Designing a nanobody against a Planctomycetota nucleotidyl transferase domain

The chemical problem at this site was how to cover exposed aromatic and aliphatic side chains while accommodating the charged groups beside them. The target was a polymerase nucleotidyl transferase domain-containing protein from Planctomycetota, and the binder was a 120-residue nanobody.

Target sequence: MPPLTEYKLLPEGVCTLTLAQVERLFGSFQRSDRRVKLYQQLSEYVTELRQAKLNVSLIVNGSFVMPAVDDPEDIDLILVLPRDWDSQADVRPFEYNLLSKRAIKRKYGFDVFVVRDGSPEEREWIAFFTQINVKWCQPPHDLPIDCKKGLVRITL

Starting nanobody: EVQLVESGGGLVQPGGSLRLSCTTSTSLSDIDKMGWYRQAPGKQRELVASIISNGSTRYADSMKGRFTISRDNARNTVFLEMNNLTTEDTAVYYCNAKIALNGILGTDYWGQGTQVTVSS

Here is the predicted structure of the unmutated complex.
Amino acid sequence: MPPLTEYKLLPEGVCTLTLAQVERLFGSFQRSDRRVKLYQQLSEYVTELRQAKLNVSLIVNGSFVMPAVDDPEDIDLILVLPRDWDSQADVRPFEYNLLSKRAIKRKYGFDVFVVRDGSPEEREWIAFFTQINVKWCQPPHDLPIDCKKGLVRITL
Amino acid sequence: EVQLVESGGGLVQPGGSLRLSCTTSTSLSDIDKMGWYRQAPGKQRELVASIISNGSTRYADSMKGRFTISRDNARNTVFLEMNNLTTEDTAVYYCNAKIALNGILGTDYWGQGTQVTVSS
């Protein structure tokens, strides 16, 4: 894991971690039962993506990737499709079940935001999640209003 | 076709407040992100505030503490409450929505805009 900032946040940028590193750093039992459950759901999703051999990657966001937060509420994902993914083609059923916001929310409870690799949309979503939610800028957390955090890419 | 309709703009004195509304023809549950942008004369369009499907919000640094974005899913409406307005807030305000009609990839939809004028 890259060294944390003075505010106990990942440094700004997208760092690449393995699923095992994510478990060790964010899925720890000692932090809460909620982190263990969230990690188990994430691991199941990653396994399905690998088995389907989709050429995608995941960027993991939200309070789950804030190491100082004991009980994150959920996981927010940027799902990065290949640059050449054909948006005009009919979506096959297995693609819908693994990539659509509705299907993934239903099965795993994750919020998924889908972009193409290298697109303006990818940069916009990374910028959105790099900013800190205002709730962390209020007591007792008191992070600076302009504070930024890093995000985690999982290798698939 | 998805339609976004803004309302609530107008003329207000410095220090005043306005509430903008944006109503969509599509359920908010199908929308990844909604946002308010503004464009002053001779300037580029800039983000003001955004809200995503799980309710999380973000604000441009210059709007800090003065503006609040919120949503009402039952009415398919997103609001921007603007307080302590200054002449620098004079602009056309645009509603934006990123909507994944195919269930996977979202595309942007824009409203026509509503004029906000802050003048003494």

All structures and binding outcomes here were predicted by computation rather than measured. Numbering runs sequentially along each chain, not by an antibody scheme. Each mutant was made from the working design, meaning the best nanobody up to that point.

1. Relative to the starting design, K33M gave a better predicted binder. The CDR1 lysine had rested against target W125, while methionine reached both W125 and F128. A flexible, uncharged side chain probably suited these aromatic rings better, and the change was kept.

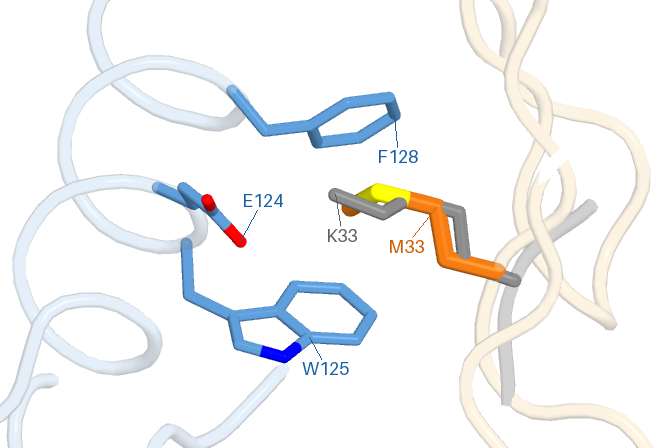
K33M beside target E124, W125 and F128, with the old side chain gray, the new one orange and target residues blue. These views use one predicted model apiece and draw its polar contacts as dashes; the text counts only contacts that most of the models share.

2. N54Y, T57R and D108Y together seemed to hurt predicted binding badly. In CDR2, Y54 kept a hydrogen bond to target D76 but lost the one to D111, and R57 made little contact. In CDR3, Y108 hydrogen-bonded to target E124. Binder R58 also lost its bonds to the target backbone, suggesting that CDR2 had been unseated.

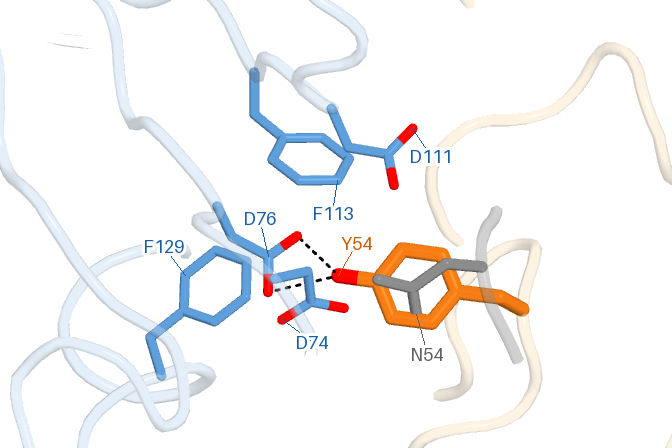
N54Y with target D74, D76, D111, F113 and F129.

3. The mutant carrying R58M, K98R and L105V was a predicted regression from the working design. In CDR2, M58 gave up arginine's hydrogen bonds to the backbone of target F128 and Q131. In CDR3, R98 preserved the salt bridge to target E124, but the shorter V105 met target S87 instead of V114, V115 and R116. Either loss could have mattered.

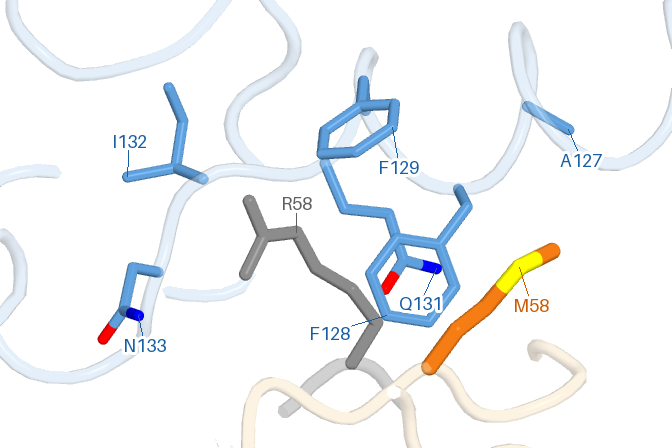
R58M with target A127, F128, Q131 and N133.

4. With R58M alone, the nanobody likely ranked below the working design. Methionine still lay against target F128 and Q131, but could not donate hydrogen bonds to their backbone and no longer touched N133. Nonpolar contact apparently could not replace arginine's polar tip.

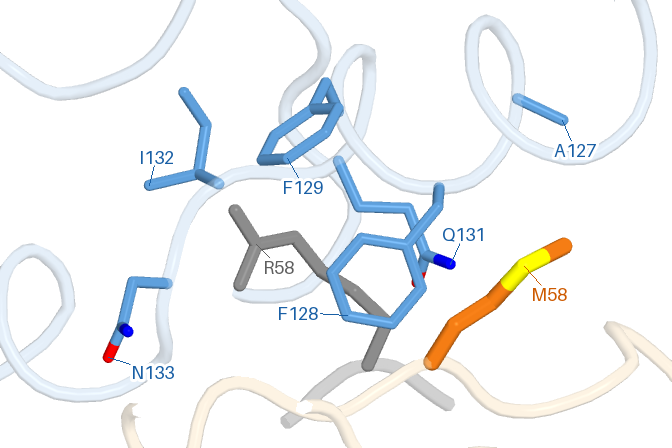
R58M alone, beside the target stretch from A127 to N133.

5. Compared with the working design, I52V, S53R and N54V made a far poorer predicted binder. V52 lost target F113 and F129, and V54 lost the hydrogen bonds to target D76 and D111. R53 formed a salt bridge with target D111 but sat near the target's positive K101. Binder R58 again lost its backbone bonds, though none of these CDR2 changes could be singled out.

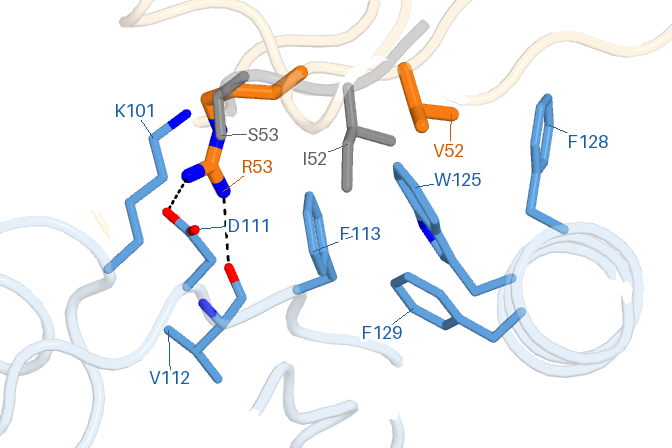
I52V and S53R with target K101, D111, F113, W125 and F128.

6. D32H, T57Q and R58N appeared to weaken modelled binding. H32 in CDR1 stayed against target F113 and W125 but lost the salt bridge to K101, while Q57 only grazed the surface. N58, probably too short, made no bonds to the target backbone. The working design still carried K33M alone.

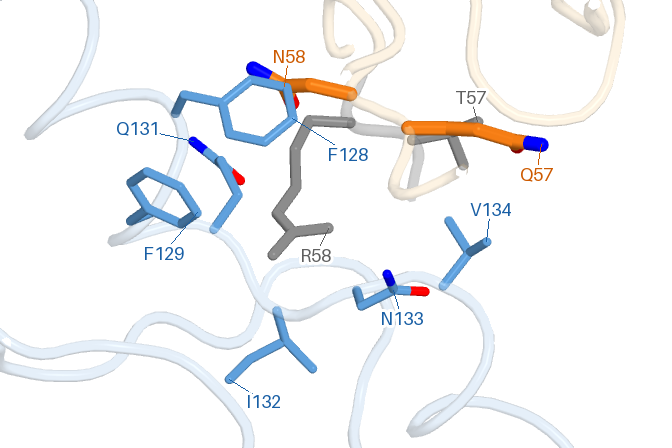
R58N and T57Q with target F128, Q131 and N133.

7. K98I was a predicted improvement on the working design. It traded a salt bridge with target E124 for close contact with E121, E124 and W125. Further along CDR3, G106 gained a backbone-to-backbone hydrogen bond with target V114, and the D108 backbone bonded to target E121. Isoleucine may have seated the loop better, and it was carried forward.

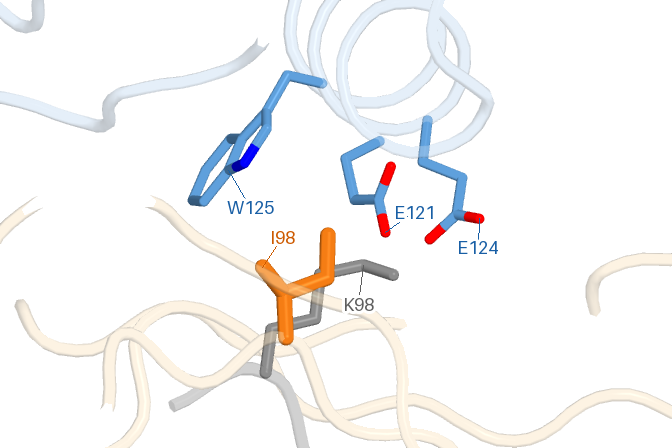
K98I with target E121, E124 and W125.

8. With S56D, T107V and D108S, the nanobody was predicted to rank above the working design. D56 in CDR2 gained a hydrogen bond to target N133, while V107 remained peripheral. S108 removed a negative charge near target E121 and E124 and hydrogen-bonded to E121, and binder framework Y37 gained a bond to E124. Reduced repulsion plausibly helped, but the changes were not separated, and all three were kept.

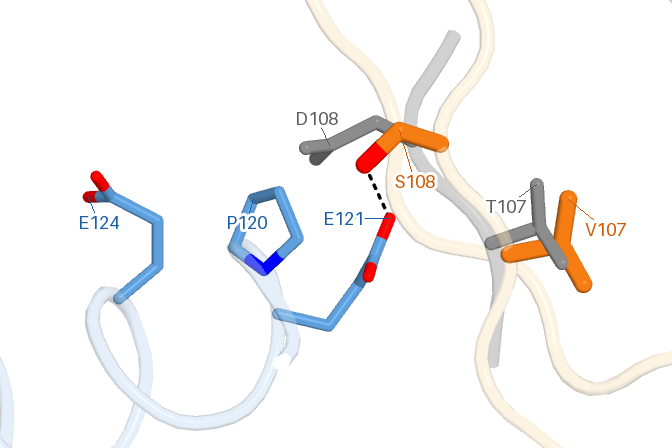
D108S and T107V with target P120, E121 and E124.

9. Relative to the working design, Y59S, L105S and S108N produced a poorer predicted binder. S59 in CDR2 retained its backbone bond to target Q131, and N108 added a bond to target E124. S105, however, gave up leucine's snug fit against target W85, V114, V115 and R116, a plausible source of the decline.

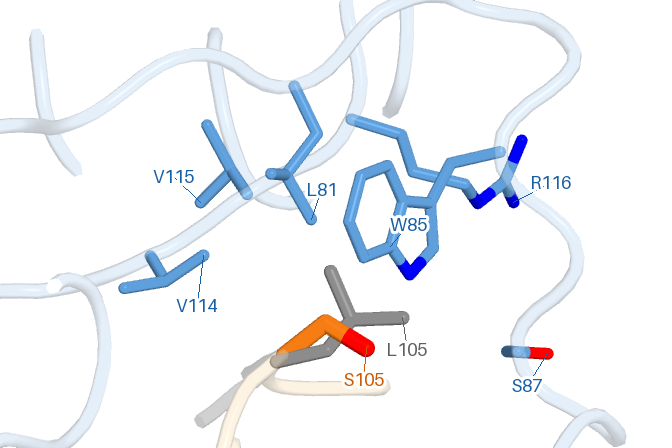
L105S with target L81, W85, S87, V114, V115 and R116.

10. L105M seemed neutral for predicted binding. Methionine kept leucine's contacts and also reached target L81, suggesting that this patch accepted either long hydrophobic side chain. The working design retained leucine.

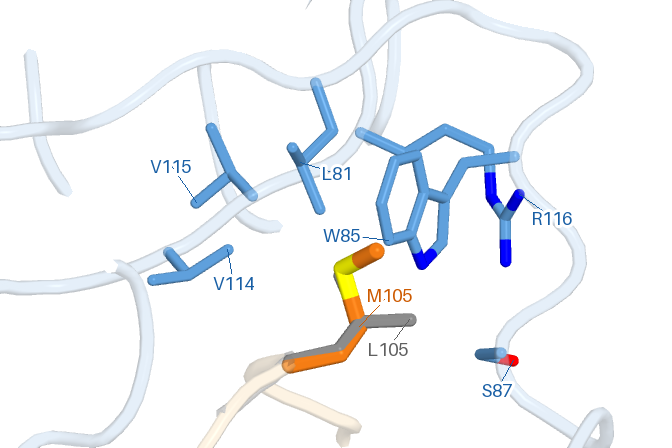
L105M with target L81, W85, V114, V115 and R116.

11. G106K was a large predicted regression from the working design. Lysine touched target V114, but the backbone hydrogen bond that glycine had made there disappeared. Binder D56 also ended up near the like charge of target D76. The side chain may have pushed CDR3 away from the target strand.

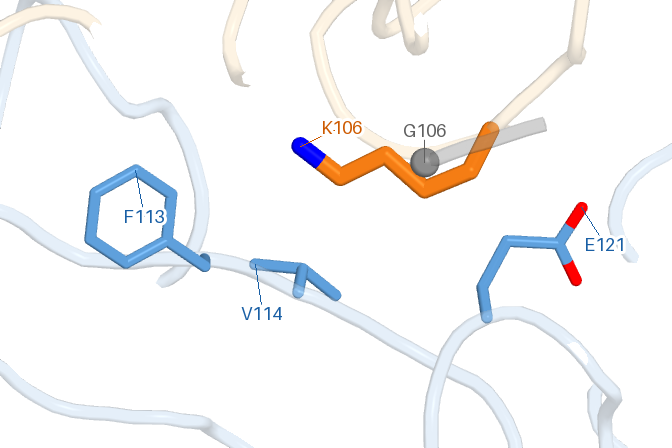
G106K with target F113, V114 and E121.

12. With L101K, the nanobody likely ranked alongside the working design. This CDR3 leucine had only brushed target S87, and lysine found no lasting partner, as expected of a position outside the main interface. The change was not kept.

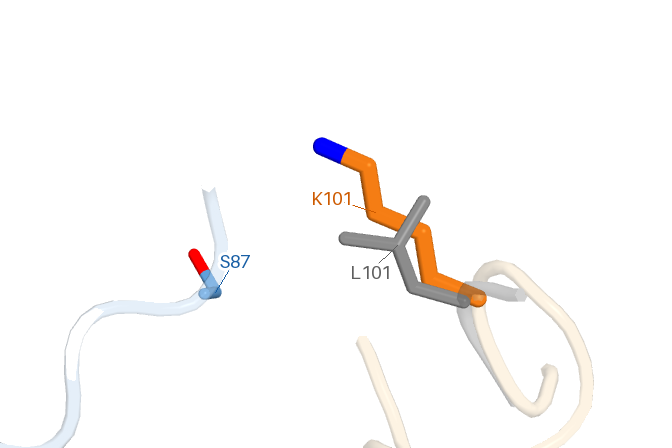
L101K near target S87.

13. Against the working design, G106W made a far poorer predicted binder. Like lysine, tryptophan contacted target V114 without the backbone bond, and neighbouring binder L105 lost V114 as well. The ring probably left too little room for the backbones to pair.

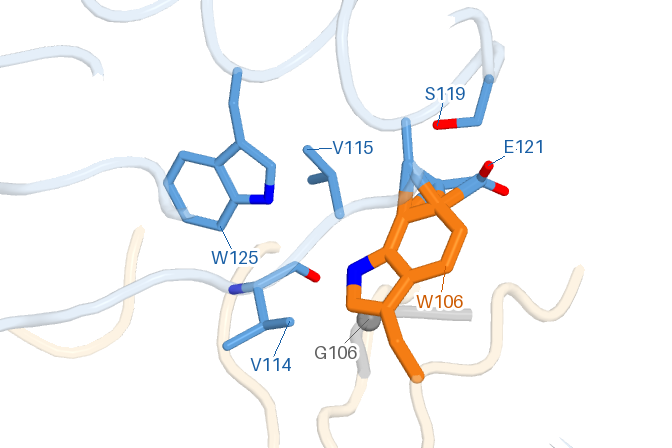
G106W with target V114, V115, S119, E121 and W125.

14. I52S, Y59R and I98L seemed to hurt computed binding. S52 lost target W125, and R59 lost the backbone bond to target Q131. L98 touched target E121, E124 and W125, but binder Y37 let go of E124. Thinner coverage of the aromatic patch at position 52 was one possible cause among several.

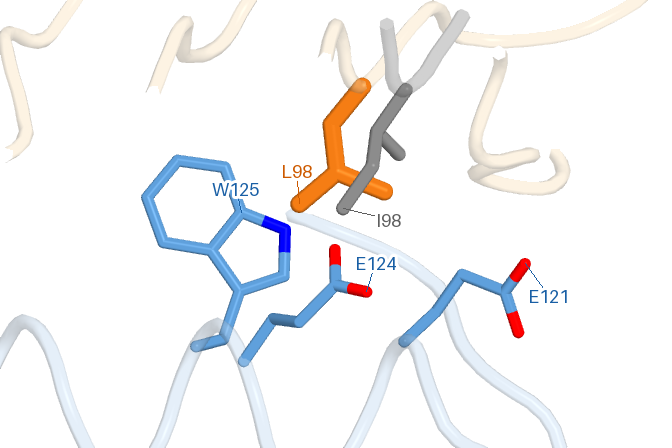
I98L with target E121, E124 and W125.

15. I99V, L101K and G106Q amounted to no predicted gain or loss against the working design. Neither V99 nor K101 in CDR3 held a steady contact. Q106 preserved the backbone bond to target V114, lay along F113, V115 and E121, and hydrogen-bonded to W125. Glycine was therefore replaceable in this combination, although the contacts did not explain why the additions brought no benefit. The working design stayed as it was.

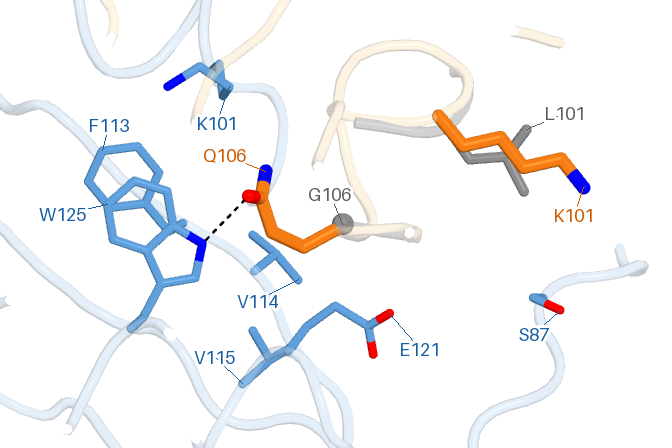
G106Q and L101K with target S87, F113, V114, E121 and W125.

16. With R58G, L105I and G106I, the nanobody was expected to rank below the working design. G58 lost the bonds to the backbone of target F128 and Q131, I105 met only target S87, and I106 lacked the backbone bond to target V114. Binder G103 also lost its backbone pairing with target K101. With both loops affected, the cost could not be assigned to one change.

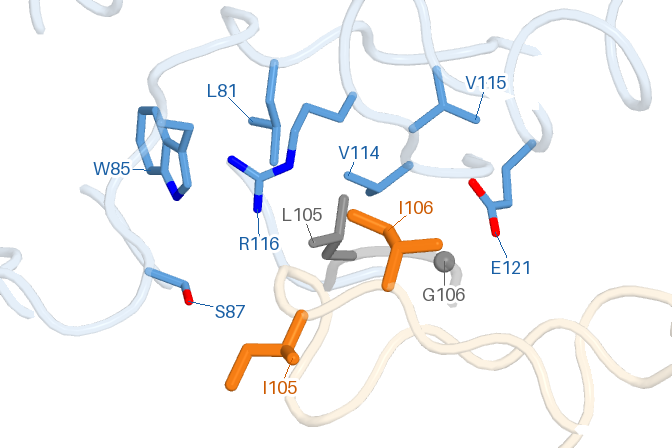
G106I and L105I with target W85, S87, V114, V115 and E121.

17. Relative to the working design, I52G, R58Q and I98A gave a far poorer predicted binder. The mutant could not be placed reliably on the target, so its contacts could not be interpreted. All three changes shortened side chains that had touched the target around E121, W125 and F128, which may have removed too much support at once.

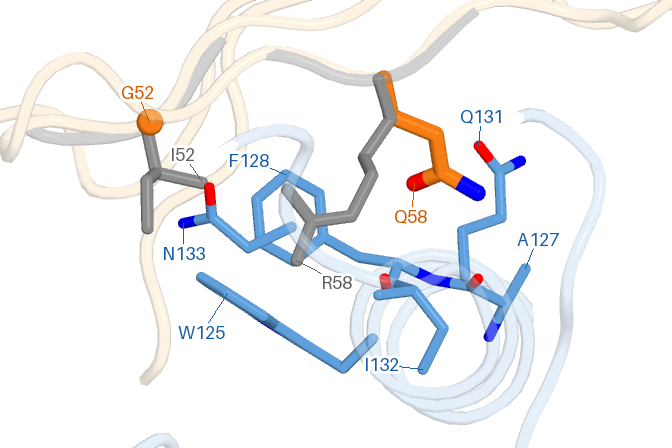
R58Q and I52G, overlaid on the working design's pose, with target W125, F128, Q131 and N133.

The best design overall was mutant 8, carrying K33M, S56D, K98I, T107V and D108S. It ranked far above the start as a predicted binder, and its interface was modelled with confidence.

Final nanobody: EVQLVESGGGLVQPGGSLRLSCTTSTSLSDIDMMGWYRQAPGKQRELVASIISNGDTRYADSMKGRFTISRDNARNTVFLEMNNLTTEDTAVYYCNAIIALNGILGVSYWGQGTQVTVSS

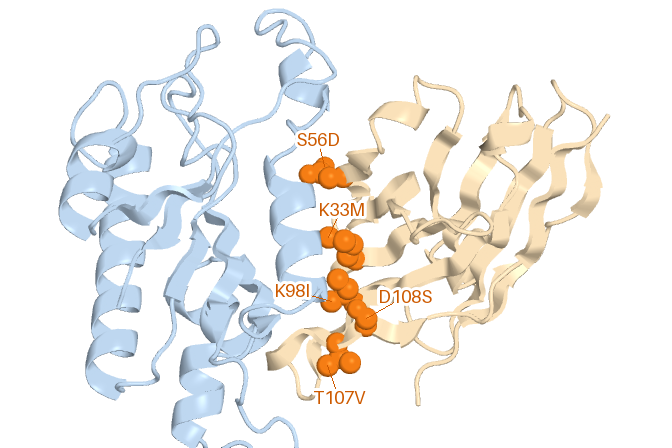
The final complex, with the target pale blue, the nanobody pale orange and side chains that differ from the start as orange spheres.

Taken together, the predictions favored hydrophobic side chains against the target's helical face around E121, W125 and F128, supplied by binder M33, I52 and I98. Of these, M33 and I98 were each supported by a single change. Binder position 105 suited leucine or methionine against target W85 and V114 to R116. Serine, valine and isoleucine lost that fit, though each appeared only in combined mutants.

Around this core, the predictions favored binder R58 bonding to the backbone of target F128 and Q131, and CDR3 pairing through G103 and position 106 with the backbone of target K101 and V114. Glycine at 106 preserved that pairing, as did glutamine in one combination, whereas lysine, tryptophan and isoleucine did not. The best design also matched binder D32 with target K101 and binder D56 with target N133, and offered neutral Y37 and S108 to the target's glutamates. The models argued against replacing R58, shrinking I52 or disturbing the CDR3 backbone bonds, and more tentatively against placing an acidic side chain beside target E121 and E124.